# An Antibody Fv at the Serine Site of Acyl Carrier Protein

One serine gives acyl carrier protein its job: it holds the flexible phosphopantetheine arm on which growing acyl chains ride. The target here is the acyl carrier protein of a Pseudomonadota bacterium, and the binder is an antibody Fv, a heavy chain (HC) paired with a light chain (LC).

Target sequence: MSDTPIRDTVLRALGEAVPDADVGHLDPDRRLRDQLDYFDSIDFLNFVEGLHKAFNLDIPERDYPQLATLAGCIDYLQTRLAAR

Starting binder, HC then LC: VH: EVQLQESGPSLVKPSQTLSLTCSVTGDSDTSNDLSWIRKFPGNKLEYMGYIIDSGYIYYHPSLKSRISITRDTSKNQHYLQLSSVTTEDTATYYCANGRRTYWGEGTLVTVSA VL: DIVLTQSPATLSVTPGDSVSLSCRASQSIGTALHWYQQKSHESPRLLIKYASVSVSGIPSRFSGSGSGTDFTLSINSVETEDFGMYFCQQTYEFPITFGGGTKLEIK

The two are predicted to dock like this:
């Protein structure tokens, strides 16, 4: 099944949170922090805010570990969107 | 250009609640992200907390039981409350934007009997 | 908590000297390290973000380097307005922490 709309939205939110990031070459199974030169914990909170706005979805702090990789973000959002 | 200004009482008694306001003015399209930072005597800085545009808040763990960060978007104001203060809370309190490129002037709060 | 250790605690120089200030992290923090200047009676001013990225409006004599655990702020040809306190800050993980500062003073 294609995840392209969710994936594209996640990449856009990530690029907005970290304007200098190259989001076009992410390994979906590696940690975002390990792949991005300028991705700190404050940037992560701004990224989650971008996801919250884009999907109209509250993302509680306890779920943040599920967002460590691009694949994790997509899986998490698919699950949360299906449940509503 | 963004301007930030802290305000509130300069003297607070032990066991009371310290309450400060950060007023945000100026010509800005940026988010309402805001940090509270304090500087103790002896030049030690502490990052107290951060509020993002959606209202999610990070608090420093050592302050989590005593701190509240809130905002009123209609007034462009942010609020810091720190309960049960002691003399160890004497510091200069700053607000700064989310990227910390703009800081308020700071306000010295002394906690003394 | 990640501890940032700044050295030296005080650095005495003559205007025109070039200097380096050190910040060492207790664990790797990648490049999530930022430098601030604070002069007497002023608020902190962001000088360098992400270890080495310049900040608009900051004189080019300020530069930063390093990654992982060892970071350096360099000031090429110190000017009289540069005297004051310098702090590093990490944003790699919460709680966000600052170094203890280096005082840059006139010799």
């Amino acid at each position: 099944m294609s995840d392209t709309p969710i994936r594209d939205t996640v990449l856009r939110a990530l690029g907005e949170a970290v304007p200098d990031a190259d989001v076009g070459h992410l390994d979906p199974d590696r940690r975002l922090r390990d792949q991005l030169d300028y991705f700190d914990s404050i940037d992560f909170l701004n990224f989650v805010e971008g996801l919250h706005k884009a999907f109209n979805l509250d993302i509680p702090e306890r779920d943040y570990p599920q967002l460590a990789t691009l694949a994790g973000c997509i899986d998490y959002l698919q699950t949360r969107l299906a449940a509503r | 250009e963004v301007q930030l200004q802290e305000s509130g009482p300069s003297l607070v008694k032990p066991s009371q609640t310290l309450s400060l306001t950060c007023s945000v003015t100026g010509d800005s399209d940026t988010s309402n992200d805001l940090s509270w930072i304090r500087k103790f005597p002896g030049n030690k800085l502490e990052y107290m907390g951060y509020i993002i545009d959606s209202g999610y808040i990070y608090y420093h763990p050592s302050l989590k039981s005593r701190i509240s960060i809130t905002r009123d978007t209609s007034k462009n104001q942010h609020y810091l409350q720190l309960s049960s203060v002691t003399t160890e809370d004497t510091a200069t309190y700053y607000c700064a934007n989310g990227r910390r490129t703009y800081w308020g002037e700071g306000t010295l709060v002394t906690v003394s009997a | 908590d990640i501890v940032l250790t700044q050295s030296p605690a005080t650095l005495s120089v003559t205007p025109g000297d070039s200097v380096s200030l050190s910040c060492r992290a207790s664990q790797s923090i990648g490049t999530a390290l930022h430098w601030y200047q604070q002069k007497s009676h002023e608020s902190p001013r962001l000088l360098i973000k992400y270890a080495s990225v310049s900040v608009s409006g900051i004189p080019s004599r300020f530069s930063g380097s390093g990654s992982g655990t060892d970071f350096t702020l360099s000031i090429n040809s110190v000017e009289t307005e540069d005297f004051g306190m310098y702090f590093c800050q990490q944003t790699y993980e919460f709680p966000i922490t600052f170094g203890g500062g280096t005082k840059l003073e006139i010799k």

That serine is Ser41, where a loop meets a helix. Around it the target offers acidic residues (Asp40, Asp43, Glu49, Glu61), a greasy patch (Ile42, Leu45) and a basic residue, Arg33. In the starting model, HC Tyr50 and LC Phe94 covered the greasy patch, HC Arg99 paired with Asp43, and LC Thr91 and Tyr92 lined the loop. Numbering is sequential along each chain.

Structures and outcomes alike were computed, not measured: each change in binding reflects how a structure prediction model rated that variant's interface. Each variant was built on the best design so far, called the template.

1. The first variant combined HC Ser54→His, HC Tyr56→His and LC Phe94→Ser. In the heavy chain's second loop, Ser54 hydrogen-bonded to target Glu49 and Tyr56 just grazed Tyr64; in the light chain's third loop, Phe94 packed against Ser41 and Leu45. Were the binder to take on all three replacements, the predicted result would be a large loss of binding, so the template stayed as it was. The model could not place the variant reliably, leaving no new contacts to read. Trading an aromatic ring for a small polar serine beside Leu45 may have contributed, but the three changes cannot be separated.

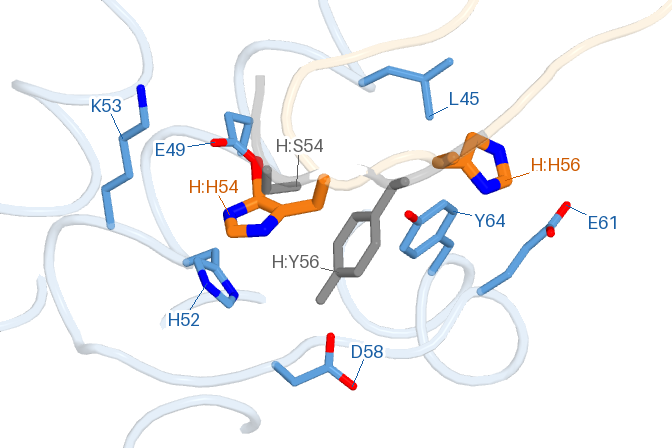
HC Ser54→His and Tyr56→His near target residues Glu49, His52 and Tyr64, with the old side chains in gray, the new ones in orange and the target's in blue. These views use one predicted model apiece and draw its polar contacts as dashes; the description keeps to bonds found in a majority of the models.

2. The next variant carried HC Arg99→Gly, LC Tyr50→Glu and LC Phe94→Leu. Arg99, in the heavy chain's third loop, formed a salt bridge with target Asp43. LC Tyr50 packed on Tyr38 and Asp40 and hydrogen-bonded to Asp43, while Phe94 lay on Ser41 and Leu45. The binder bearing these replacements was predicted to underperform the template by a wide margin, and it was set aside. Again no dependable placement emerged. Glycine cannot supply the positive charge that had faced Asp43, which is a plausible part of the loss, though not a proven one.

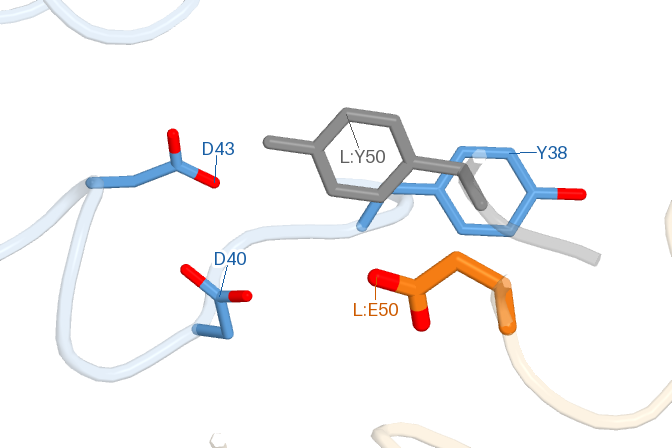
LC Tyr50→Glu beside target residues Tyr38, Asp40 and Asp43.

3. Here HC Ser54→Trp, HC Tyr56→Arg and LC Thr91→Ser were made together. Ser54 was bonded to target Glu49, and Tyr56 lightly touched Tyr64. LC Thr91 hydrogen-bonded to Asp40, packed on Asp40 and Ile42, and shared a backbone hydrogen bond with Ser41. After these replacements, the binder was predicted to show a loss in affinity relative to the template, which was kept. The pose was too uncertain to show what the new side chains did, so the contacts give no explanation.

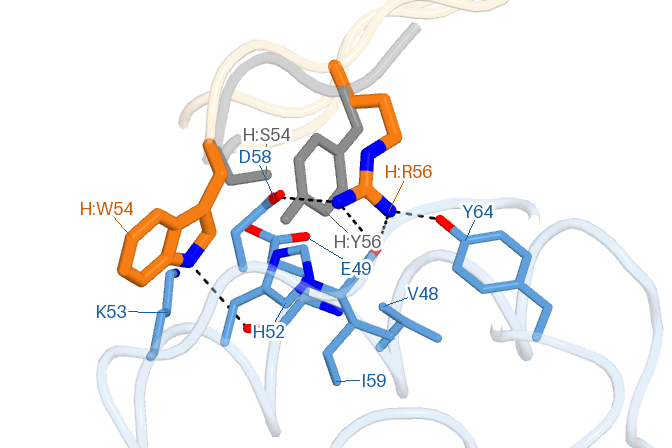
HC Ser54→Trp and Tyr56→Arg near target residues Glu49, His52, Lys53 and Tyr64.

4. This variant joined HC Tyr56→Phe, LC Tyr50→Phe and LC Tyr92→Glu. Tyr56 had only its slight contact with target Tyr64; LC Tyr50 touched Tyr38 and Asp40 and bonded to Asp43; Tyr92 packed on Arg33, with its backbone bonded to Arg33 and Ser41. Were the binder to take on this set, the predicted result would be no real change in binding, and the template stood. HC Phe56 now packed on Leu45, and LC Glu92 formed a salt bridge with Arg33, but LC Phe50, lacking a hydroxyl, lost the bond to Asp43. Those gains and that loss may have offset one another.

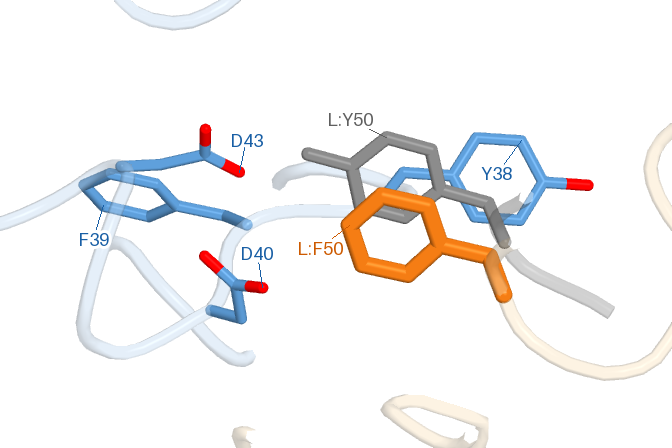
LC Tyr50→Phe beside target residues Tyr38, Asp40 and Asp43.

5. HC Tyr56→Ser was paired with LC Ile96→Gly. Tyr56 made its marginal contact with target Tyr64, and Ile96, in the light chain's third loop, packed on Ile42. The binder bearing both replacements was predicted to underperform the template, which was retained. No confident placement was available. Both replacements strip away nonpolar surface, which may be why the model lost its grip on the pose.

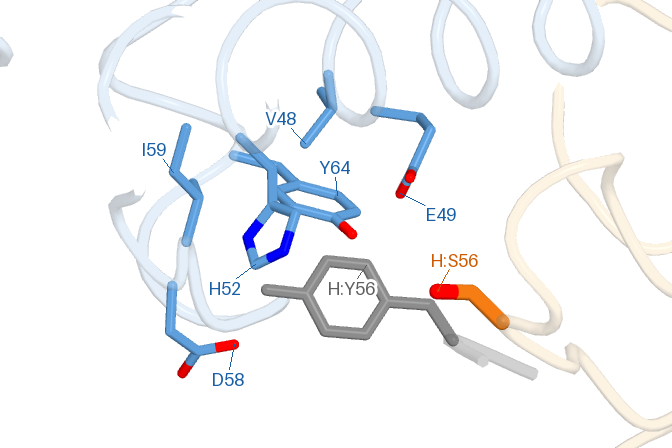
HC Tyr56→Ser near target residues Val48, Glu49, His52 and Tyr64.

6. HC Asp33→Asn, HC Tyr56→Phe and LC Ala32→Leu came next. Each old residue had only a faint contact: Asp33 with target Asn46, Tyr56 with Tyr64, and LC Ala32 with Asp40. After these replacements, the binder was predicted to show a gain in affinity over the template, and all three were carried forward. Asn33 hydrogen-bonded to Asn46, Phe56 packed on Leu45 and Glu61, and Leu32 covered Phe39 and Asp40. HC Ile52 also reached Leu45, and Ser54 reached His52. Added nonpolar surface is a likely contributor, though the gain belongs to the set.

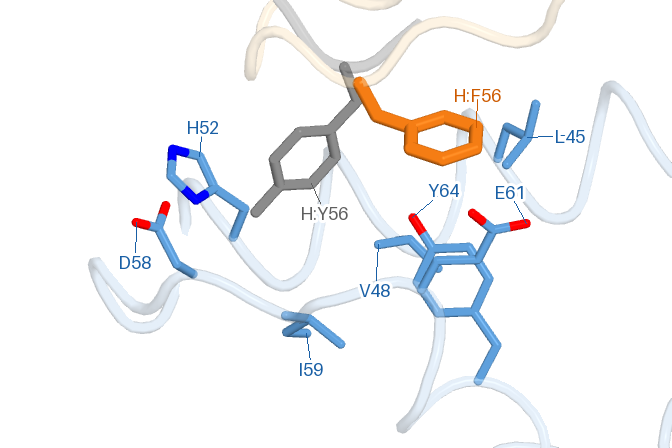
HC Tyr56→Phe near target residues Leu45, His52, Glu61 and Tyr64.

7. HC Ser54→Gly was combined with HC Arg100→Leu. Ser54 hydrogen-bonded to target Glu49 through both backbone and side chain and packed on His52; Arg100 brushed Asp40 and Ile42. Were the binder to take on both, the predicted result would be an improvement in binding, and this pair joined the template. Gly54 kept only light contact with Glu49 and Lys53, and Leu100 had no steady contact. Nearby, though, Phe56 spread onto Val48 and Glu49, and Tyr58 packed on Leu45. Asn33 lost its bond to Asn46, while HC Asp53 no longer crowded the like-charged Glu49. That easing of repulsion may have helped.

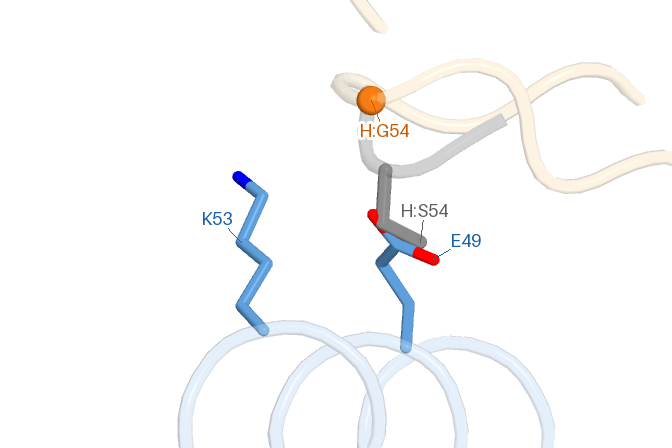
HC Ser54→Gly near target residues Glu49 and Lys53, with the old binder laid onto the new pose.

8. A single replacement followed, HC Arg99→Lys. In the current template, Arg99 formed salt bridges with target Asp40 and Asp43 and packed on Ile42. The binder bearing lysine was predicted to perform like the template, so arginine stayed. Lys99 kept both salt bridges but not the packing on Ile42. The shared positive charge probably matters most here.

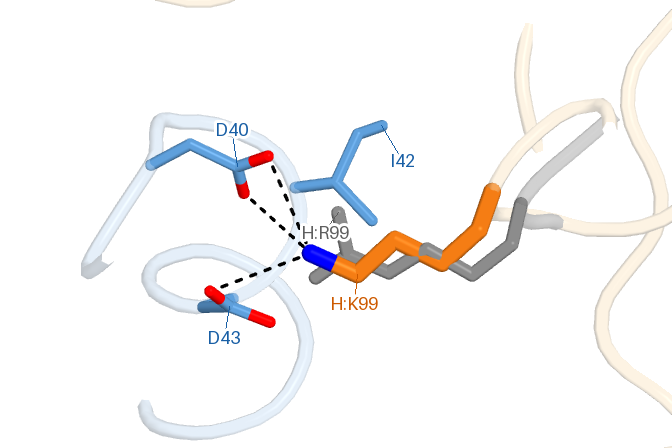
HC Arg99→Lys facing target residues Asp40, Ile42 and Asp43.

9. LC Val53→Gln was also tested alone. Val53, in the light chain's second loop, sat at the edge of the interface, lightly touching target Tyr38. After this replacement, the binder was predicted to show parity in affinity with the template, which was unchanged. Gln53 gained a hydrogen bond to Tyr38, yet one polar contact at this spot appeared to add little.

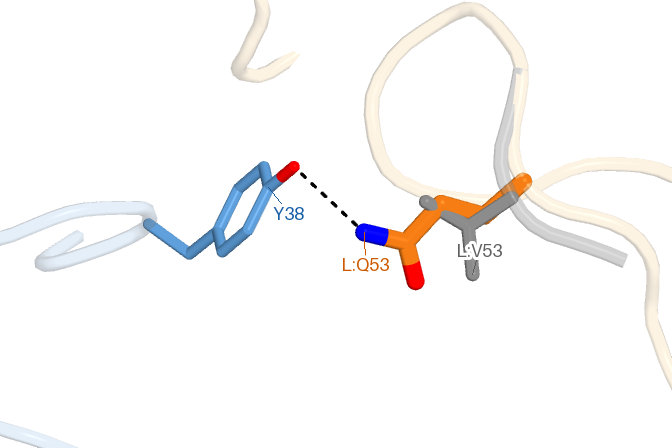
LC Val53→Gln beside target residue Tyr38.

10. Three light-chain replacements came together: Leu32→Phe, Tyr50→Phe and Phe94→Tyr. Leu32 packed on target Tyr38 and Asp40, Tyr50 on Tyr38, and Phe94 on Ser41, Ile42 and Leu45. Were the binder to take on this trio, the predicted result would be a large loss of binding, and the template was kept. Phe32 shifted to Arg33, Phe39 and Asp40; Phe50 touched Tyr38 and Asp40; Tyr94 bonded to the backbone of Ser41 but left Ile42, which Thr91 now touched. On paper these contacts look respectable, and they do not explain so large a drop.

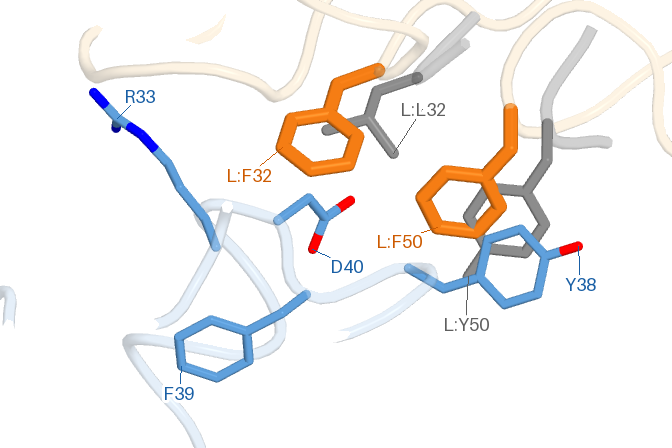
LC Leu32→Phe and Tyr50→Phe near target residues Arg33, Tyr38, Phe39 and Asp40.

11. This variant carried HC Ile52→Thr, HC Tyr58→Trp and LC Val55→Met. Ile52 packed on target Leu45 and Glu49, Tyr58 packed on Leu45, and LC Val55 had no steady contact. The binder bearing these replacements was predicted to outperform the template, and all three were adopted. Thr52 gave up Leu45 but hydrogen-bonded to Glu49; Trp58 stayed on Leu45 and bonded to Glu61; Phe56 also reached His52. Met55 still touched nothing steadily. Polar groups meeting the two glutamates offer a reasonable explanation, with credit shared across the set.

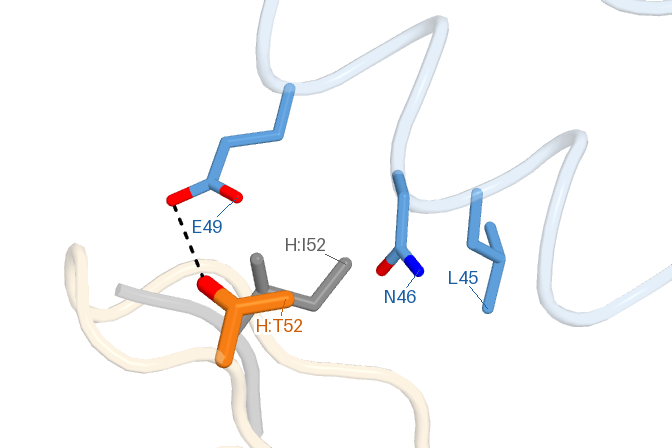
HC Ile52→Thr near target residues Leu45, Asn46 and Glu49.

12. LC Phe94→Leu was now tried by itself. Phe94 packed on target Ser41, Ile42 and Leu45. After this replacement, the binder was predicted to show a gain in affinity over the template, and leucine was carried forward. Leu94 held Ser41 and Leu45, released Ile42 and picked up Tyr64, while HC Trp58 packed on Glu61. A smaller, still nonpolar side chain may simply fit better here. With nothing else changed, the predicted gain can be assigned to this replacement.

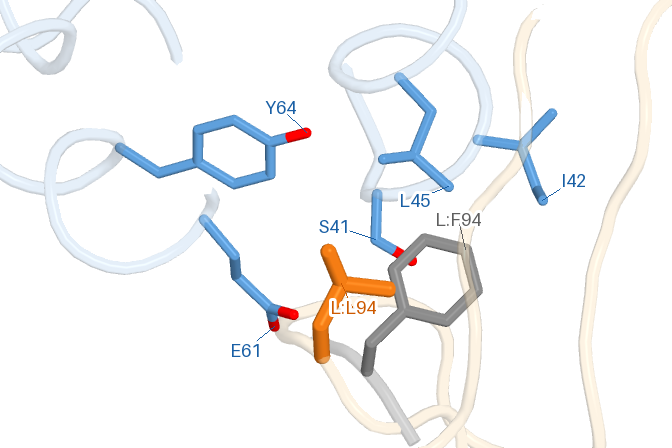
LC Phe94→Leu near target residues Ser41, Ile42, Leu45 and Tyr64.

13. HC Tyr50→Trp was joined by LC Tyr92→Val. HC Tyr50 packed on target Ile42 and Leu45 and hydrogen-bonded to Asn46; Tyr92 packed on Arg33 and bonded to it through both backbone and side chain. Were the binder to take on both, the predicted result would be a loss of binding, so neither was kept. Trp50 still packed on Ile42, Leu45 and Asn46 but lost its hydrogen bond, and Val92 kept only its packing and backbone bond. HC Asn33 regained a bond to Asn46. The missing side-chain hydrogen bonds are a likely cause.

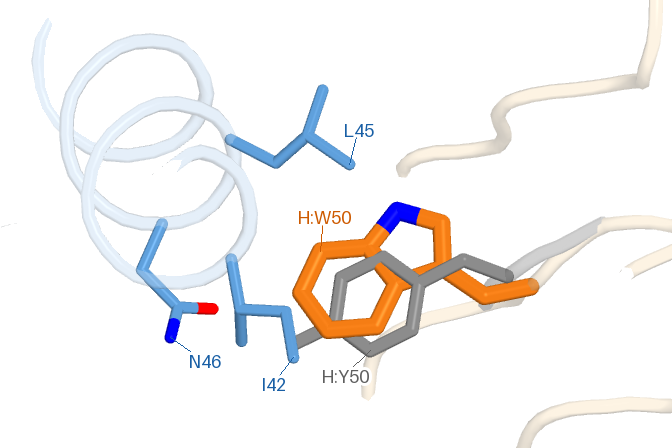
HC Tyr50→Trp near target residues Ile42, Leu45 and Asn46.

14. HC Thr52→Ile and LC Thr91→Trp were tested as a pair. Thr52 hydrogen-bonded to target Glu49 and packed on it. LC Thr91 bonded to Asp40 through its side chain and to Ser41 through its backbone. The binder bearing both was predicted to fall far short of the template, which was retained. Ile52 packed on Asn46 and Glu49, and Trp91 on Asp40 and Ile42, but neither could replace the lost threonine side-chain bond. Contacts also disappeared elsewhere, including LC Leu94 with Tyr64 and LC Ile96 with Ile42, despite new bonds from LC Tyr50 to Asp40 and Tyr92 to Asp34.

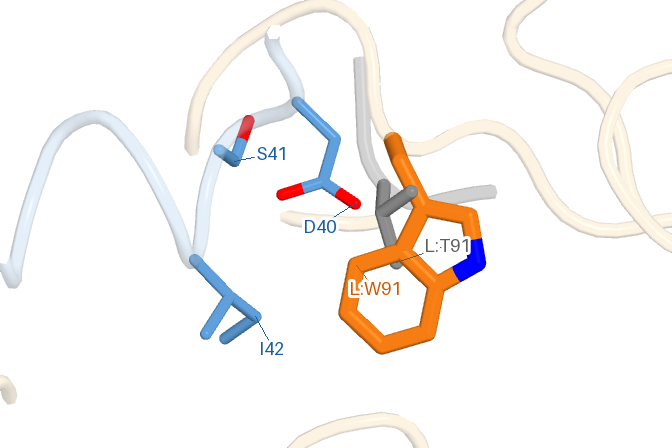
LC Thr91→Trp beside target residues Asp40, Ser41 and Ile42.

15. LC Tyr50→Asp was a lone replacement. By this stage, Tyr50 touched only target Tyr38. After the change, the binder was predicted to show parity in affinity with the template, and tyrosine stayed. Asp50 still packed on Tyr38, which may be why so little changed.

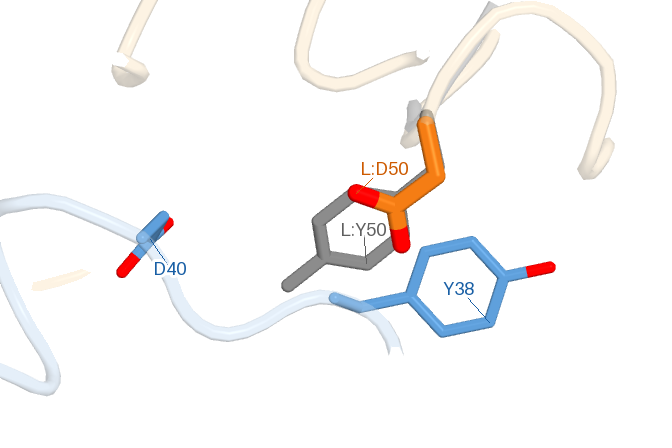
LC Tyr50→Asp near target residues Tyr38 and Asp40.

16. HC Asn33→Asp came with HC Phe56→Ala. Asn33 barely met target Asn46, whereas Phe56 packed broadly on Leu45, Val48, Glu49 and His52. Were the binder to take on both, the predicted result would be a loss of binding, and the template remained. Ala56 touched only Glu49, and Asp33 had no steady contact. HC Trp58 also stopped packing on Glu61, and LC Leu94 left Tyr64. The loss of the large aromatic side chain is the likelier cause, though the pair was not separated.

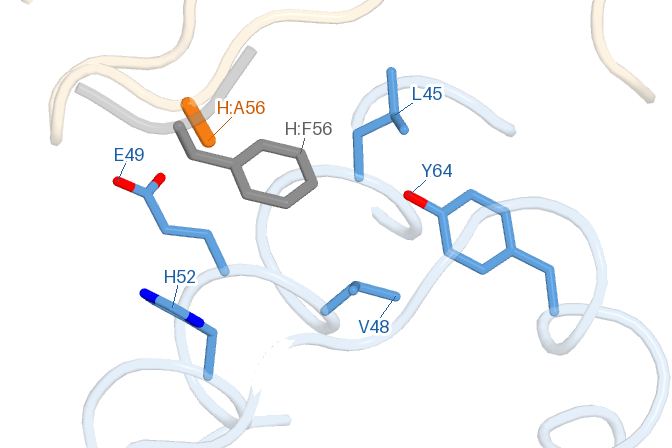
HC Phe56→Ala near target residues Leu45, Val48, Glu49 and His52.

17. This variant combined HC Arg99→Lys, LC Thr31→Lys and LC Ile96→Leu. Arg99 paired with target Asp40 and Asp43 and packed on Ile42; Thr31 grazed Tyr38; Ile96 packed on Ile42. The binder bearing all three was predicted to perform like the template, which was unchanged. Lys99 kept the salt bridges and the packing, Lys31 settled on Tyr38, and Leu96 stayed on Ile42, though Leu94 lost Tyr64. These replacements largely preserved charge at HC 99 and nonpolar character at LC 96, in keeping with the flat result.

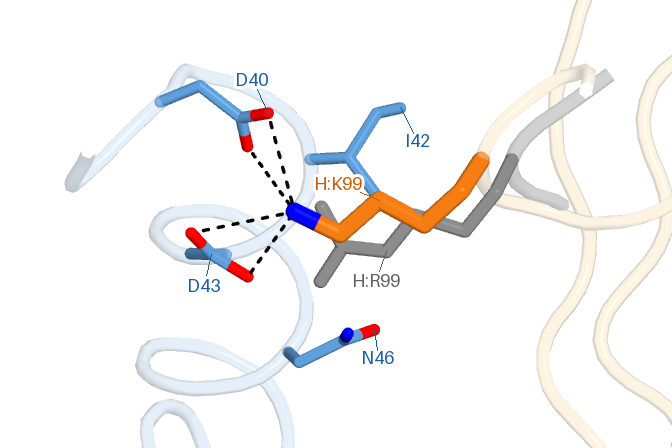
HC Arg99→Lys near target residues Asp40, Ile42 and Asp43.

18. HC Thr30→Ile, HC Trp58→Tyr and LC Thr91→Ser were made together. Thr30 had no steady contact; Trp58 packed on target Leu45 and Glu61 and hydrogen-bonded to Glu61; LC Thr91 bonded to Asp40 and Ser41. After these replacements, the binder was predicted to show a loss in affinity relative to the template, so none was kept. Tyr58 still packed on both residues but lost its bond to Glu61, and Ser91 kept its backbone bonds to Ser41 but lost the one to Asp40. HC Lys64 gained a salt bridge with Glu61. The lost hydrogen bonds probably outweighed it.

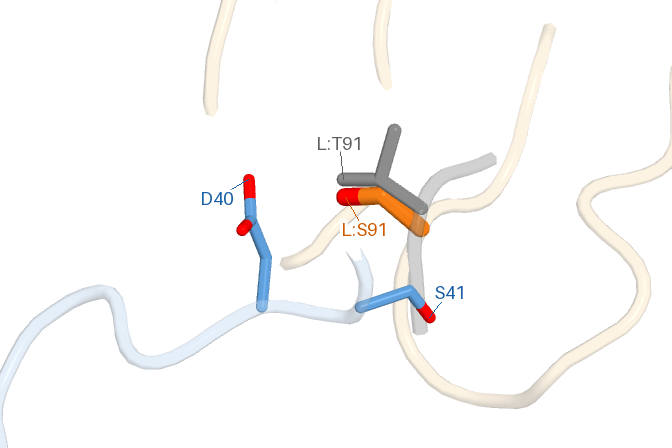
LC Thr91→Ser beside target residues Asp40 and Ser41.

The best design overall was therefore the one reached with LC Phe94→Leu, predicted to bind far better than the start. It carries HC Asp33→Asn, Ile52→Thr, Ser54→Gly, Tyr56→Phe, Tyr58→Trp and Arg100→Leu, with LC Ala32→Leu, Val55→Met and Phe94→Leu.

Final binder, HC then LC: VH: EVQLQESGPSLVKPSQTLSLTCSVTGDSDTSNNLSWIRKFPGNKLEYMGYITDGGFIWYHPSLKSRISITRDTSKNQHYLQLSSVTTEDTATYYCANGRLTYWGEGTLVTVSA VL: DIVLTQSPATLSVTPGDSVSLSCRASQSIGTLLHWYQQKSHESPRLLIKYASVSMSGIPSRFSGSGSGTDFTLSINSVETEDFGMYFCQQTYELPITFGGGTKLEIK

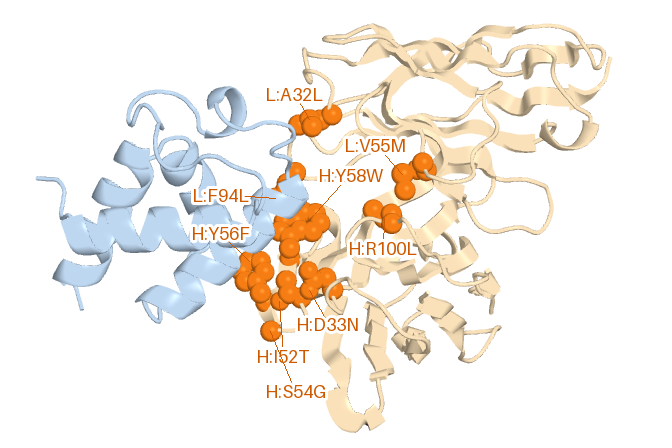
The whole final complex, with the target in pale blue, the binder in pale orange and the side chains that differ from the start as orange spheres.

What does this target want from a binder? The predictions favor a positive charge at HC 99, facing Asp40 and Asp43; arginine and lysine served about equally. Over the greasy patch, they favor leucine at LC 94, the clearest single lesson, and a nonpolar residue at LC 96, where isoleucine and leucine both sufficed. HC 56 seems to want phenylalanine: alanine, serine, histidine and arginine appeared only in losing combinations.

Along the acidic helix, threonine at HC 52 and tryptophan at HC 58 look well matched to Glu49 and Glu61, although both arrived together. Tyrosine at HC 50 and threonine at LC 91 also appear worth keeping, since every variant that replaced either one was predicted to lose, always alongside other changes. LC 50 and LC 53 tolerated single replacements, so they offer room for other goals.

The predictions advise against removing the charge at HC 99, shrinking HC 56, or giving up side-chain hydrogen bonds to Asp40 and Glu49 for extra bulk. These cautions rest on grouped changes, so each deserves a test of its own, and only an experiment can show whether the design binds.